How does a small protein grip a patch that is part grease and part charge? The site in question, on the bacterial 16S rRNA (guanine(966)-N(2))-methyltransferase RsmD, sets isoleucines and leucines beside loops rich in acidic side chains, with a few basic residues among them. Any polar group that a binder covers there gives up its water and needs a new partner.

The effects on binding described here are estimated from modeled structures and have not been tested experimentally.

Target sequence: MIRITTGIYRGRPLRMPAGIRPTQQKVRKALFDILRDIEGVSFLELFAGSGAVALEAVSRGAASAVLVEKESVCVEAIRENIAKLNASNCRLLPVPVYEGMRLLFREGRRFDIVFLDPPYAAGETKKILQTIDEYDILTSDGLLVIQHSISERLSCRHYLIKEAIYGDTKLSFFRKIPD

Starting minibinder, 76 residues: SKDDGKPVNEENRRKALDVIRRLLEEYKDDGSIVSFLESQIRLIEKAKINKELRKLVRQFKRFAFIYGIKAKLKLN

A model of the two together, with the target as the first chain:
Amino acid sequence: MIRITTGIYRGRPLRMPAGIRPTQQKVRKALFDILRDIEGVSFLELFAGSGAVALEAVSRGAASAVLVEKESVCVEAIRENIAKLNASNCRLLPVPVYEGMRLLFREGRRFDIVFLDPPYAAGETKKILQTIDEYDILTSDGLLVIQHSISERLSCRHYLIKEAIYGDTKLSFFRKIPD
Amino acid sequence: SKDDGKPVNEENRRKALDVIRRLLEEYKDDGSIVSFLESQIRLIEKAKINKELRKLVRQFKRFAFIYGIKAKLKLN
Repeated sequence: MIRITTGIYRGRPLRMPAGIRPTQQKVRKALFDILRDIEGVSFLELFAGSGAVALEAVSRGAASAVLVEKESVCVEAIRENIAKLNASNCRLLPVPVYEGMRLLFREGRRFDIVFLDPPYAAGETKKILQTIDEYDILTSDGLLVIQHSISERLSCRHYLIKEAIYGDTKLSFFRKIPD
Repeated sequence: SKDDGKPVNEENRRKALDVIRRLLEEYKDDGSIVSFLESQIRLIEKAKINKELRKLVRQFKRFAFIYGIKAKLKLN
């Protein structure tokens, strides 16, 4: 059972999509311990899965969250979780991440924090990072957080400012370079 | 907060800028940190209402923590 740990939804259970391995609770906790006070932040989660990371962000005071997810089992779980929490400042884009980023770009949307945990079987992290830059998804001094395998070498033009390792999983934190 | 929409409290702006300018001198040899601090100064100077200033100070503190910079700043 995955539960929101802190904030306005503390203790609330989340529906988990069948057949999808959730982000470990310790990694999700560590992420928000590092992010500290996120009051007023615009938050984007790519590959949102159950939405646990974005929903935790809103519970902790993020002003808004957008969740991008294409898999129907995950989409249904996210919809249920948003409805149960009455999380009116969360928006689900039930589309592939490239389409989601294109839509957000056309809307002029930029985000203070972008989090992604791409499927490690896809090997597409480099293309996703390039697309984030192409579509100008980050605000000035925006923060990009990537959860990935410790064995994966990232190629990113932004400033790597922190790495945190939890078993075979790494969180890499990048501050957007100036335009 | 009830003063969110009011013009920036100039004492709070000055307190934030004083902290950041001191850190610029302390970290002057770290190009990534200097880039961050200079960007924060520009943003804080442009803030028009208290809500914007508070958001920027939270962002500054978040990045300072991530960089391992010890910064003490509390607004009125």

The binder meets the target with its second and third helices. Each step alters the running best, initially this starting design.

## Step 1: position 34

Q: Does p.Val34Ala make this a weaker binder?

A: No, it is predicted to be stronger, and becomes the running best. Neither side chain at this helix 2 position steadily touches the target. Elsewhere, binder Ser32 gains contact with target Tyr159, while binder Phe63 leaves target Asp141. The benefit may be indirect, since alanine suits helices better than valine.

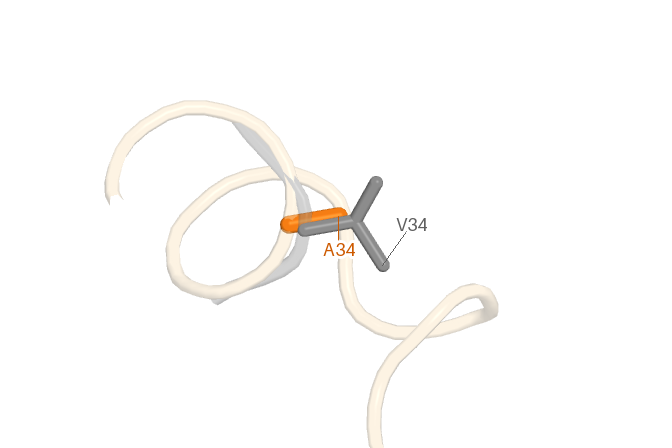
Close-up of p.Val34Ala, with the old side chain gray and the new one orange; target residues, blue in these close-ups, are too distant to appear. Each close-up shows one of several predicted models, with close polar atoms joined by dashes; the discussion ignores those that don't recur across predictions.

## Step 2: positions 32, 39 and 40

Q: How does binding shift, if at all, with p.Ser32Val, p.Ser39Lys and p.Gln40Lys?

A: Sharply downward, in the prediction. Val32 keeps serine's contacts. Lys39 trades a hydrogen bond to target Asp141 for one to target Ser140, and Lys40 turns a glancing contact with Asp141 into a salt bridge. These contacts don't explain the drop, and no single substitution can be blamed.

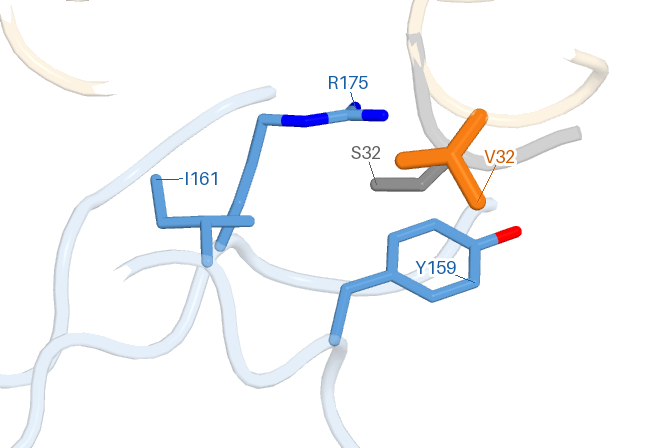
p.Ser32Val with target Tyr159, Ile161 and Arg175.

## Step 3: position 67

Q: Does binding survive p.Tyr67Glu intact?

A: No, predicted binding weakens greatly, and the binder can no longer be placed reliably. Tyr67, on helix 3, lies against target Ile161 and hydrogen-bonds to target Arg175. Glutamate could in principle pair with that arginine, but is probably a poor cover for isoleucine.

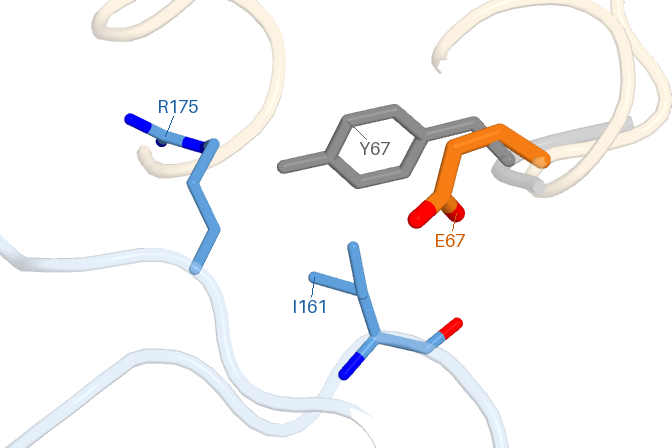
p.Tyr67Glu overlaid on the earlier pose, with target Ile161 and Arg175.

## Step 4: position 39

Q: Would the p.Ser39Asn variant outcompete the running best?

A: No, it is expected to lose badly. Asparagine keeps serine's hydrogen bond to target Asp141, rests against that residue and adds a bond to target Ser140, so the contacts offer no explanation. With lysine also part of a losing variant, this spot may prefer something small.

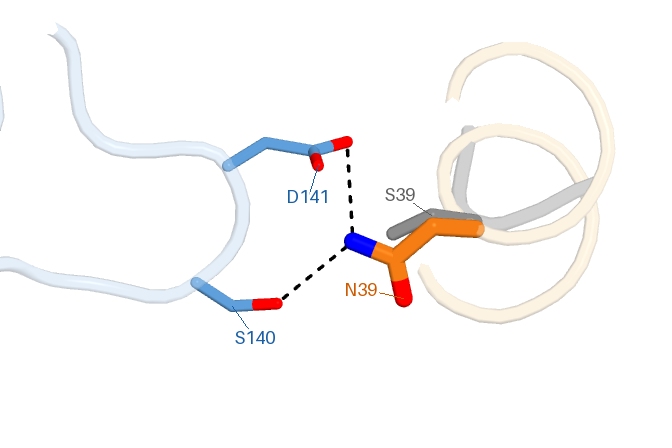
p.Ser39Asn with target Ser140 and Asp141.

## Step 5: position 58

Q: Does the p.Arg58Asp variant hold on as well as before?

A: No, its modeled hold is far poorer, with no dependable placement. Arg58 lies along target Asp37 and Glu39 and hydrogen-bonds to the latter's backbone. Aspartate cannot donate that bond, and the acidic loop likely repels it.

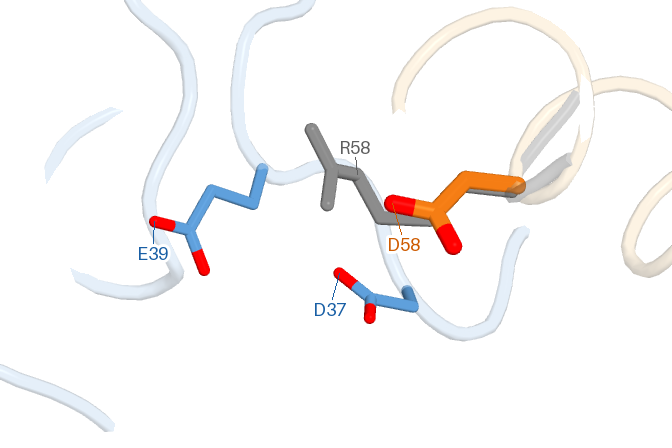
p.Arg58Asp overlaid on the earlier pose, with target Asp37 and Glu39.

## Step 6: position 62

Q: Does p.Arg62Gln weaken the binder?

A: Yes, it is predicted to be much weaker, and its position becomes uncertain. Arg62 hydrogen-bonds to the backbone of target Leu35 and Asp37 while leaning on Leu35, where a target helix ends. Glutamine, shorter and neutral, probably cannot satisfy both sites.

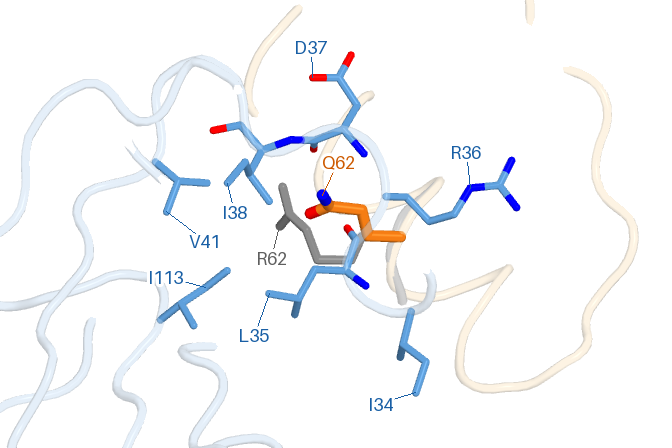
p.Arg62Gln overlaid on the earlier pose, with target residues including Leu35, Asp37 and Ile38.

## Step 7: positions 32, 40 and 43

Q: Which way does binding move with p.Ser32Glu, p.Gln40Met and p.Leu43Arg?

A: Upward, by prediction, and all three carry forward. Glu32 retains the contact with target Tyr159 and the backbone hydrogen bond with target Arg175. Met40, like glutamine, only grazes target Asp141. Where Leu43 brushed Asp141, arginine forms a salt bridge and rests against target Ser140. Binder Gln59 also gains hydrogen bonds to the backbone of both residues. Better pairing with this loop is a plausible cause, though no substitution is isolated.

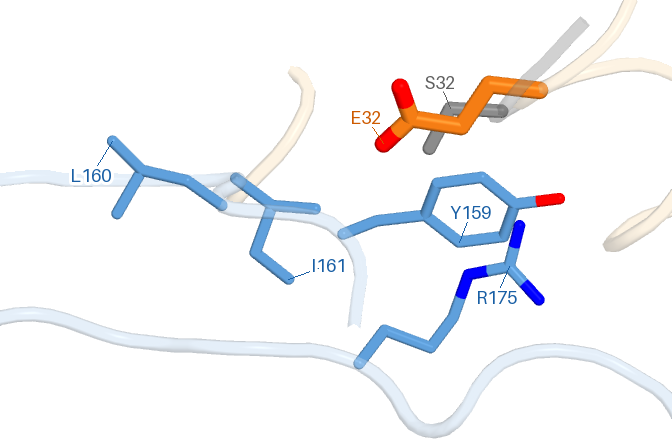
p.Ser32Glu with target Tyr159, Leu160, Ile161 and Arg175.

## Step 8: position 65

Q: Does binding come through p.Phe65His intact?

A: Yes, it is computed to be about the same, so the running best stays. Both rings lie against target Ile34 and Arg36. Histidine adds a hydrogen bond to Arg36, and binder Ile66 reaches target Leu143, without evident benefit. The shared ring contact may be what matters.

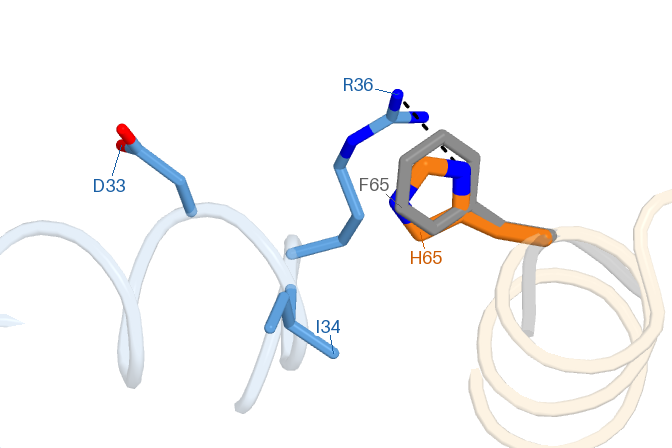
p.Phe65His with target Asp33, Ile34 and Arg36.

## Step 9: position 55

Q: Would the p.Lys55Arg variant beat the running best to the target?

A: No, it is expected to lose. Lys55 forms a salt bridge with target Asp112 and a hydrogen bond to the backbone of target Gly40. Arginine loses both and merely skims Gly40, suggesting that the charged group's shape matters along with its sign.

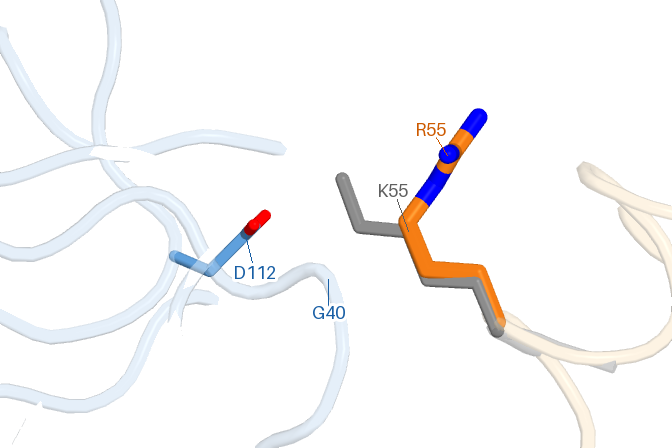
p.Lys55Arg with target Gly40 and Asp112.

## Step 10: position 63

Q: Does the p.Phe63Ile variant still grip as well?

A: Yes, even better in the model, making it the running best. Phenylalanine touches target Asp141, Leu143, Ile161 and Arg175; isoleucine keeps only Asp141 and Arg175. Meanwhile, binder Arg62 gains contact with target Ile38 and Leu143. The smaller side chain may let helix 3 settle more comfortably.

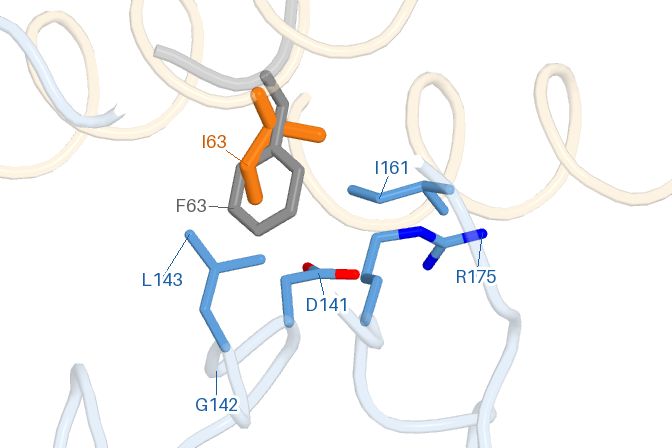
p.Phe63Ile with target Asp141, Leu143, Ile161 and Arg175.

## Step 11: position 43

Q: Does p.Arg43Lys make binding weaker?

A: No, predicted binding is essentially unchanged, and arginine stays. Lysine preserves the salt bridge to target Asp141 and the hydrogen bond to target Ser140's backbone, adding another to that serine, while binder Arg62 loses target Ile38. Either long, positive side chain seems to serve.

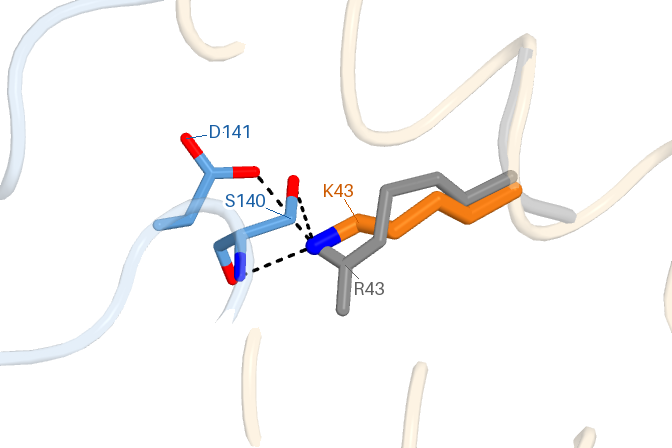
p.Arg43Lys with target Ser140 and Asp141.

## Step 12: position 63

Q: Does binding shift with p.Ile63Met?

A: Not appreciably, in the prediction, so isoleucine remains. Methionine keeps target Arg175 and swaps Asp141 for Leu143. Binder Ile66 also gains Leu143, while binder Arg62 loses it and target Ile38. Those Arg62 contacts therefore look dispensable, and a nonpolar side chain without a ring may be enough here.

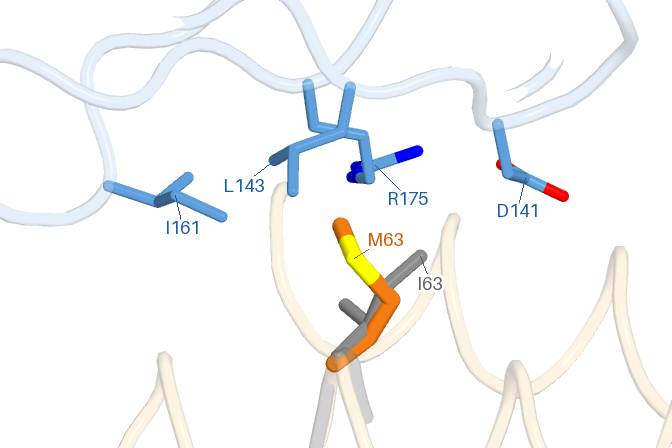
p.Ile63Met with target Asp141, Leu143, Ile161 and Arg175.

## Step 13: positions 43, 63 and 66

Q: Does binding withstand p.Arg43Gln, p.Ile63His and p.Ile66Met?

A: No, modeled binding falls steeply, leaving no trustworthy arrangement to inspect. Gln43 lacks the charge that paired with target Asp141, His63 brings a polar ring to a nonpolar position, and Met66 reshapes the side chain touching target Ile34, Ile161 and Lys162. Any could contribute.

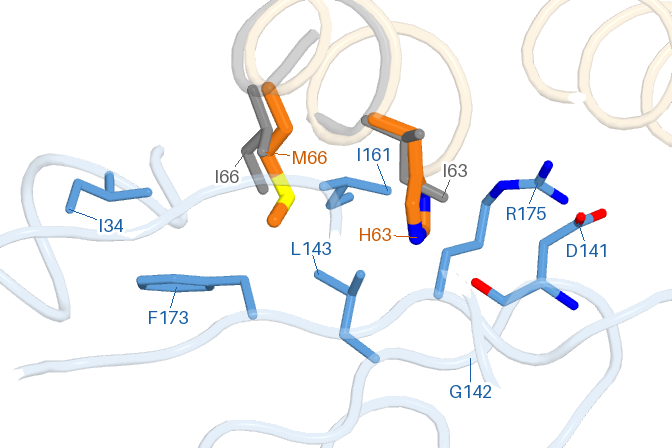
p.Ile66Met and p.Ile63His overlaid on the earlier pose, with target residues including Ile34, Leu143 and Ile161.

## Step 14: position 63

Q: Would the p.Ile63Pro variant outcompete the running best?

A: No, it is predicted to lose heavily, and its docking is unresolved. Isoleucine rests against target Asp141 and Arg175. Proline lacks the backbone NH that a helix needs, so it likely distorts helix 3 amid its main contacts.

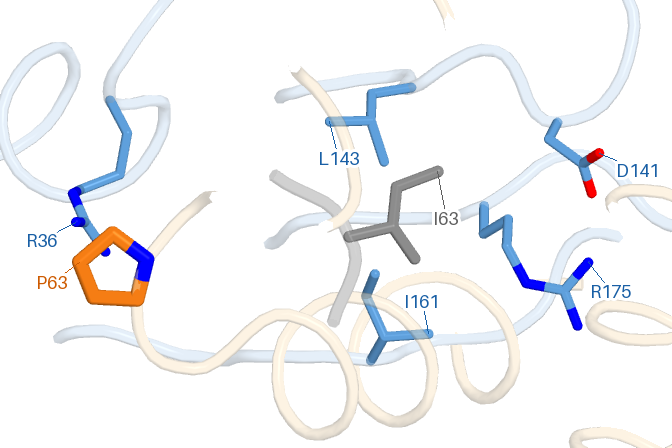
p.Ile63Pro overlaid on the earlier pose, with target residues including Asp141, Leu143 and Arg175.

## Step 15: position 66

Q: Does the p.Ile66Tyr variant hold the target as firmly?

A: No, its computed grip is much weaker, with no convincing binding geometry. Ile66 nestles among target Ile34, Ile161 and Lys162. Tyrosine's large ring and hydroxyl probably fit this largely greasy space poorly.

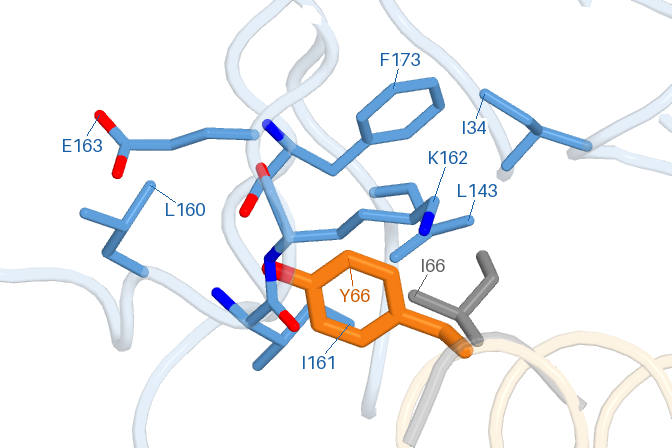
p.Ile66Tyr overlaid on the earlier pose, with target residues including Ile34, Ile161 and Lys162.

## Step 16: positions 32, 58 and 66

Q: Do p.Glu32Tyr, p.Arg58Tyr and p.Ile66Gln make a weaker binder?

A: Yes, far weaker by prediction, and the model cannot settle where it sits. Tyr32 adds bulk beside target Tyr159, Tyr58 removes the positive charge beside target Asp37 and Glu39, and Gln66 brings an amide to the target's isoleucines. The last two echo earlier losses, but their shares cannot be separated.

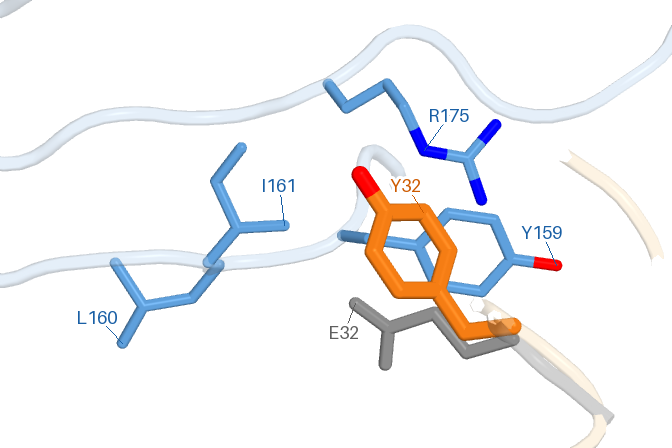
p.Glu32Tyr overlaid on the earlier pose, with target Tyr159, Leu160, Ile161 and Arg175.

## Step 17: positions 43, 55 and 67

Q: What happens to binding with p.Arg43Glu, p.Lys55Glu and p.Tyr67Phe?

A: It is predicted to drop sharply. The glutamates forfeit the salt bridges to target Asp141 and Asp112, along with the nearby backbone hydrogen bonds. Phe67 still covers target Ile161 but cannot hydrogen-bond to Arg175. Binder Arg58 trades its bond to target Glu39's backbone for a salt bridge with Asp37. Charge reversal is a likely culprit, though the hydroxyl's loss is never tested alone.

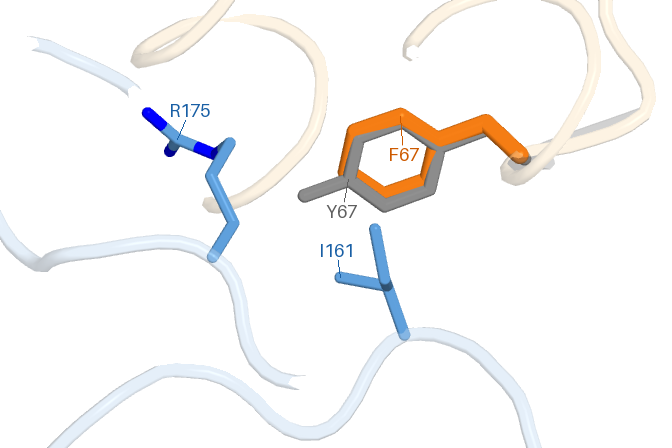
p.Tyr67Phe with target Ile161 and Arg175.

## Step 18: position 35

Q: Does binding survive p.Ser35Glu intact?

A: Yes, it is modeled as roughly equal, and serine stays. Glutamate replaces a hydrogen bond to target Arg175 with a salt bridge and touches target Pro178, but also approaches the negative Asp141. Attraction and repulsion may cancel.

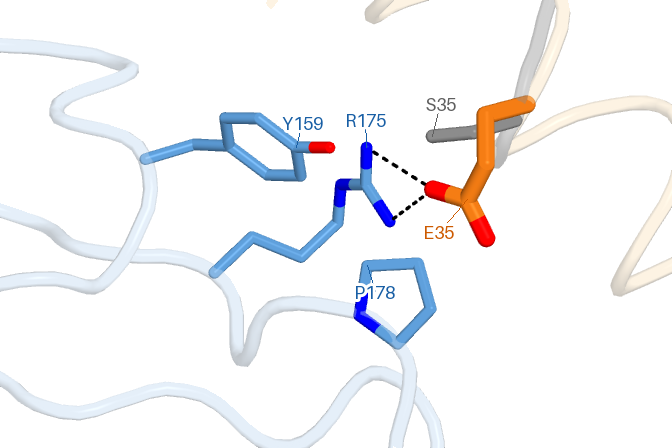
p.Ser35Glu with target Tyr159, Arg175 and Pro178.

## The overall best

The best design comes from step 10 and carries p.Ser32Glu, p.Val34Ala, p.Gln40Met, p.Leu43Arg and p.Phe63Ile. It is predicted to bind far better than the start, with a confidently modeled interface.

Final sequence: SKDDGKPVNEENRRKALDVIRRLLEEYKDDGEIASFLESMIRRIEKAKINKELRKLVRQFKRIAFIYGIKAKLKLN

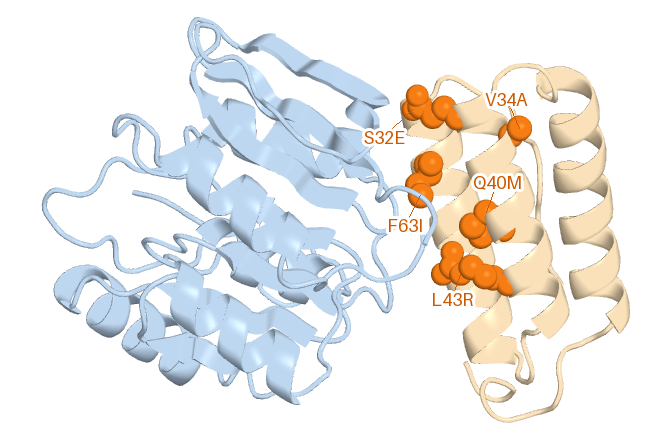
The final complex, with the target pale blue, the binder pale orange and the side chains that differ from the start as orange spheres.

## What this target wants

The predictions favor positive side chains facing the target's acidic loops: arginine at binder positions 58 and 62, lysine at 55, and arginine or lysine at 43. Several also hydrogen-bond to the target's backbone, as does binder Gln59, so reach and shape appear to matter alongside charge.

Around the target's nonpolar patch and Arg175, they favor isoleucine or methionine at binder position 63, isoleucine at 66, phenylalanine or histidine at 65, and tyrosine at 67. On helix 2, they favor serine at 39 and alanine at 34, and accept serine or glutamate at 35. Binder Glu32 and Phe36 also contact Arg175, though neither is tested alone.

The predictions argue against acids facing the acidic loops or at 67, glutamine at 62, arginine at 55, larger residues at 39, tyrosine at 66 and proline within helix 3. Extra hydrogen bonds or salt bridges alone are no guarantee of better predicted binding.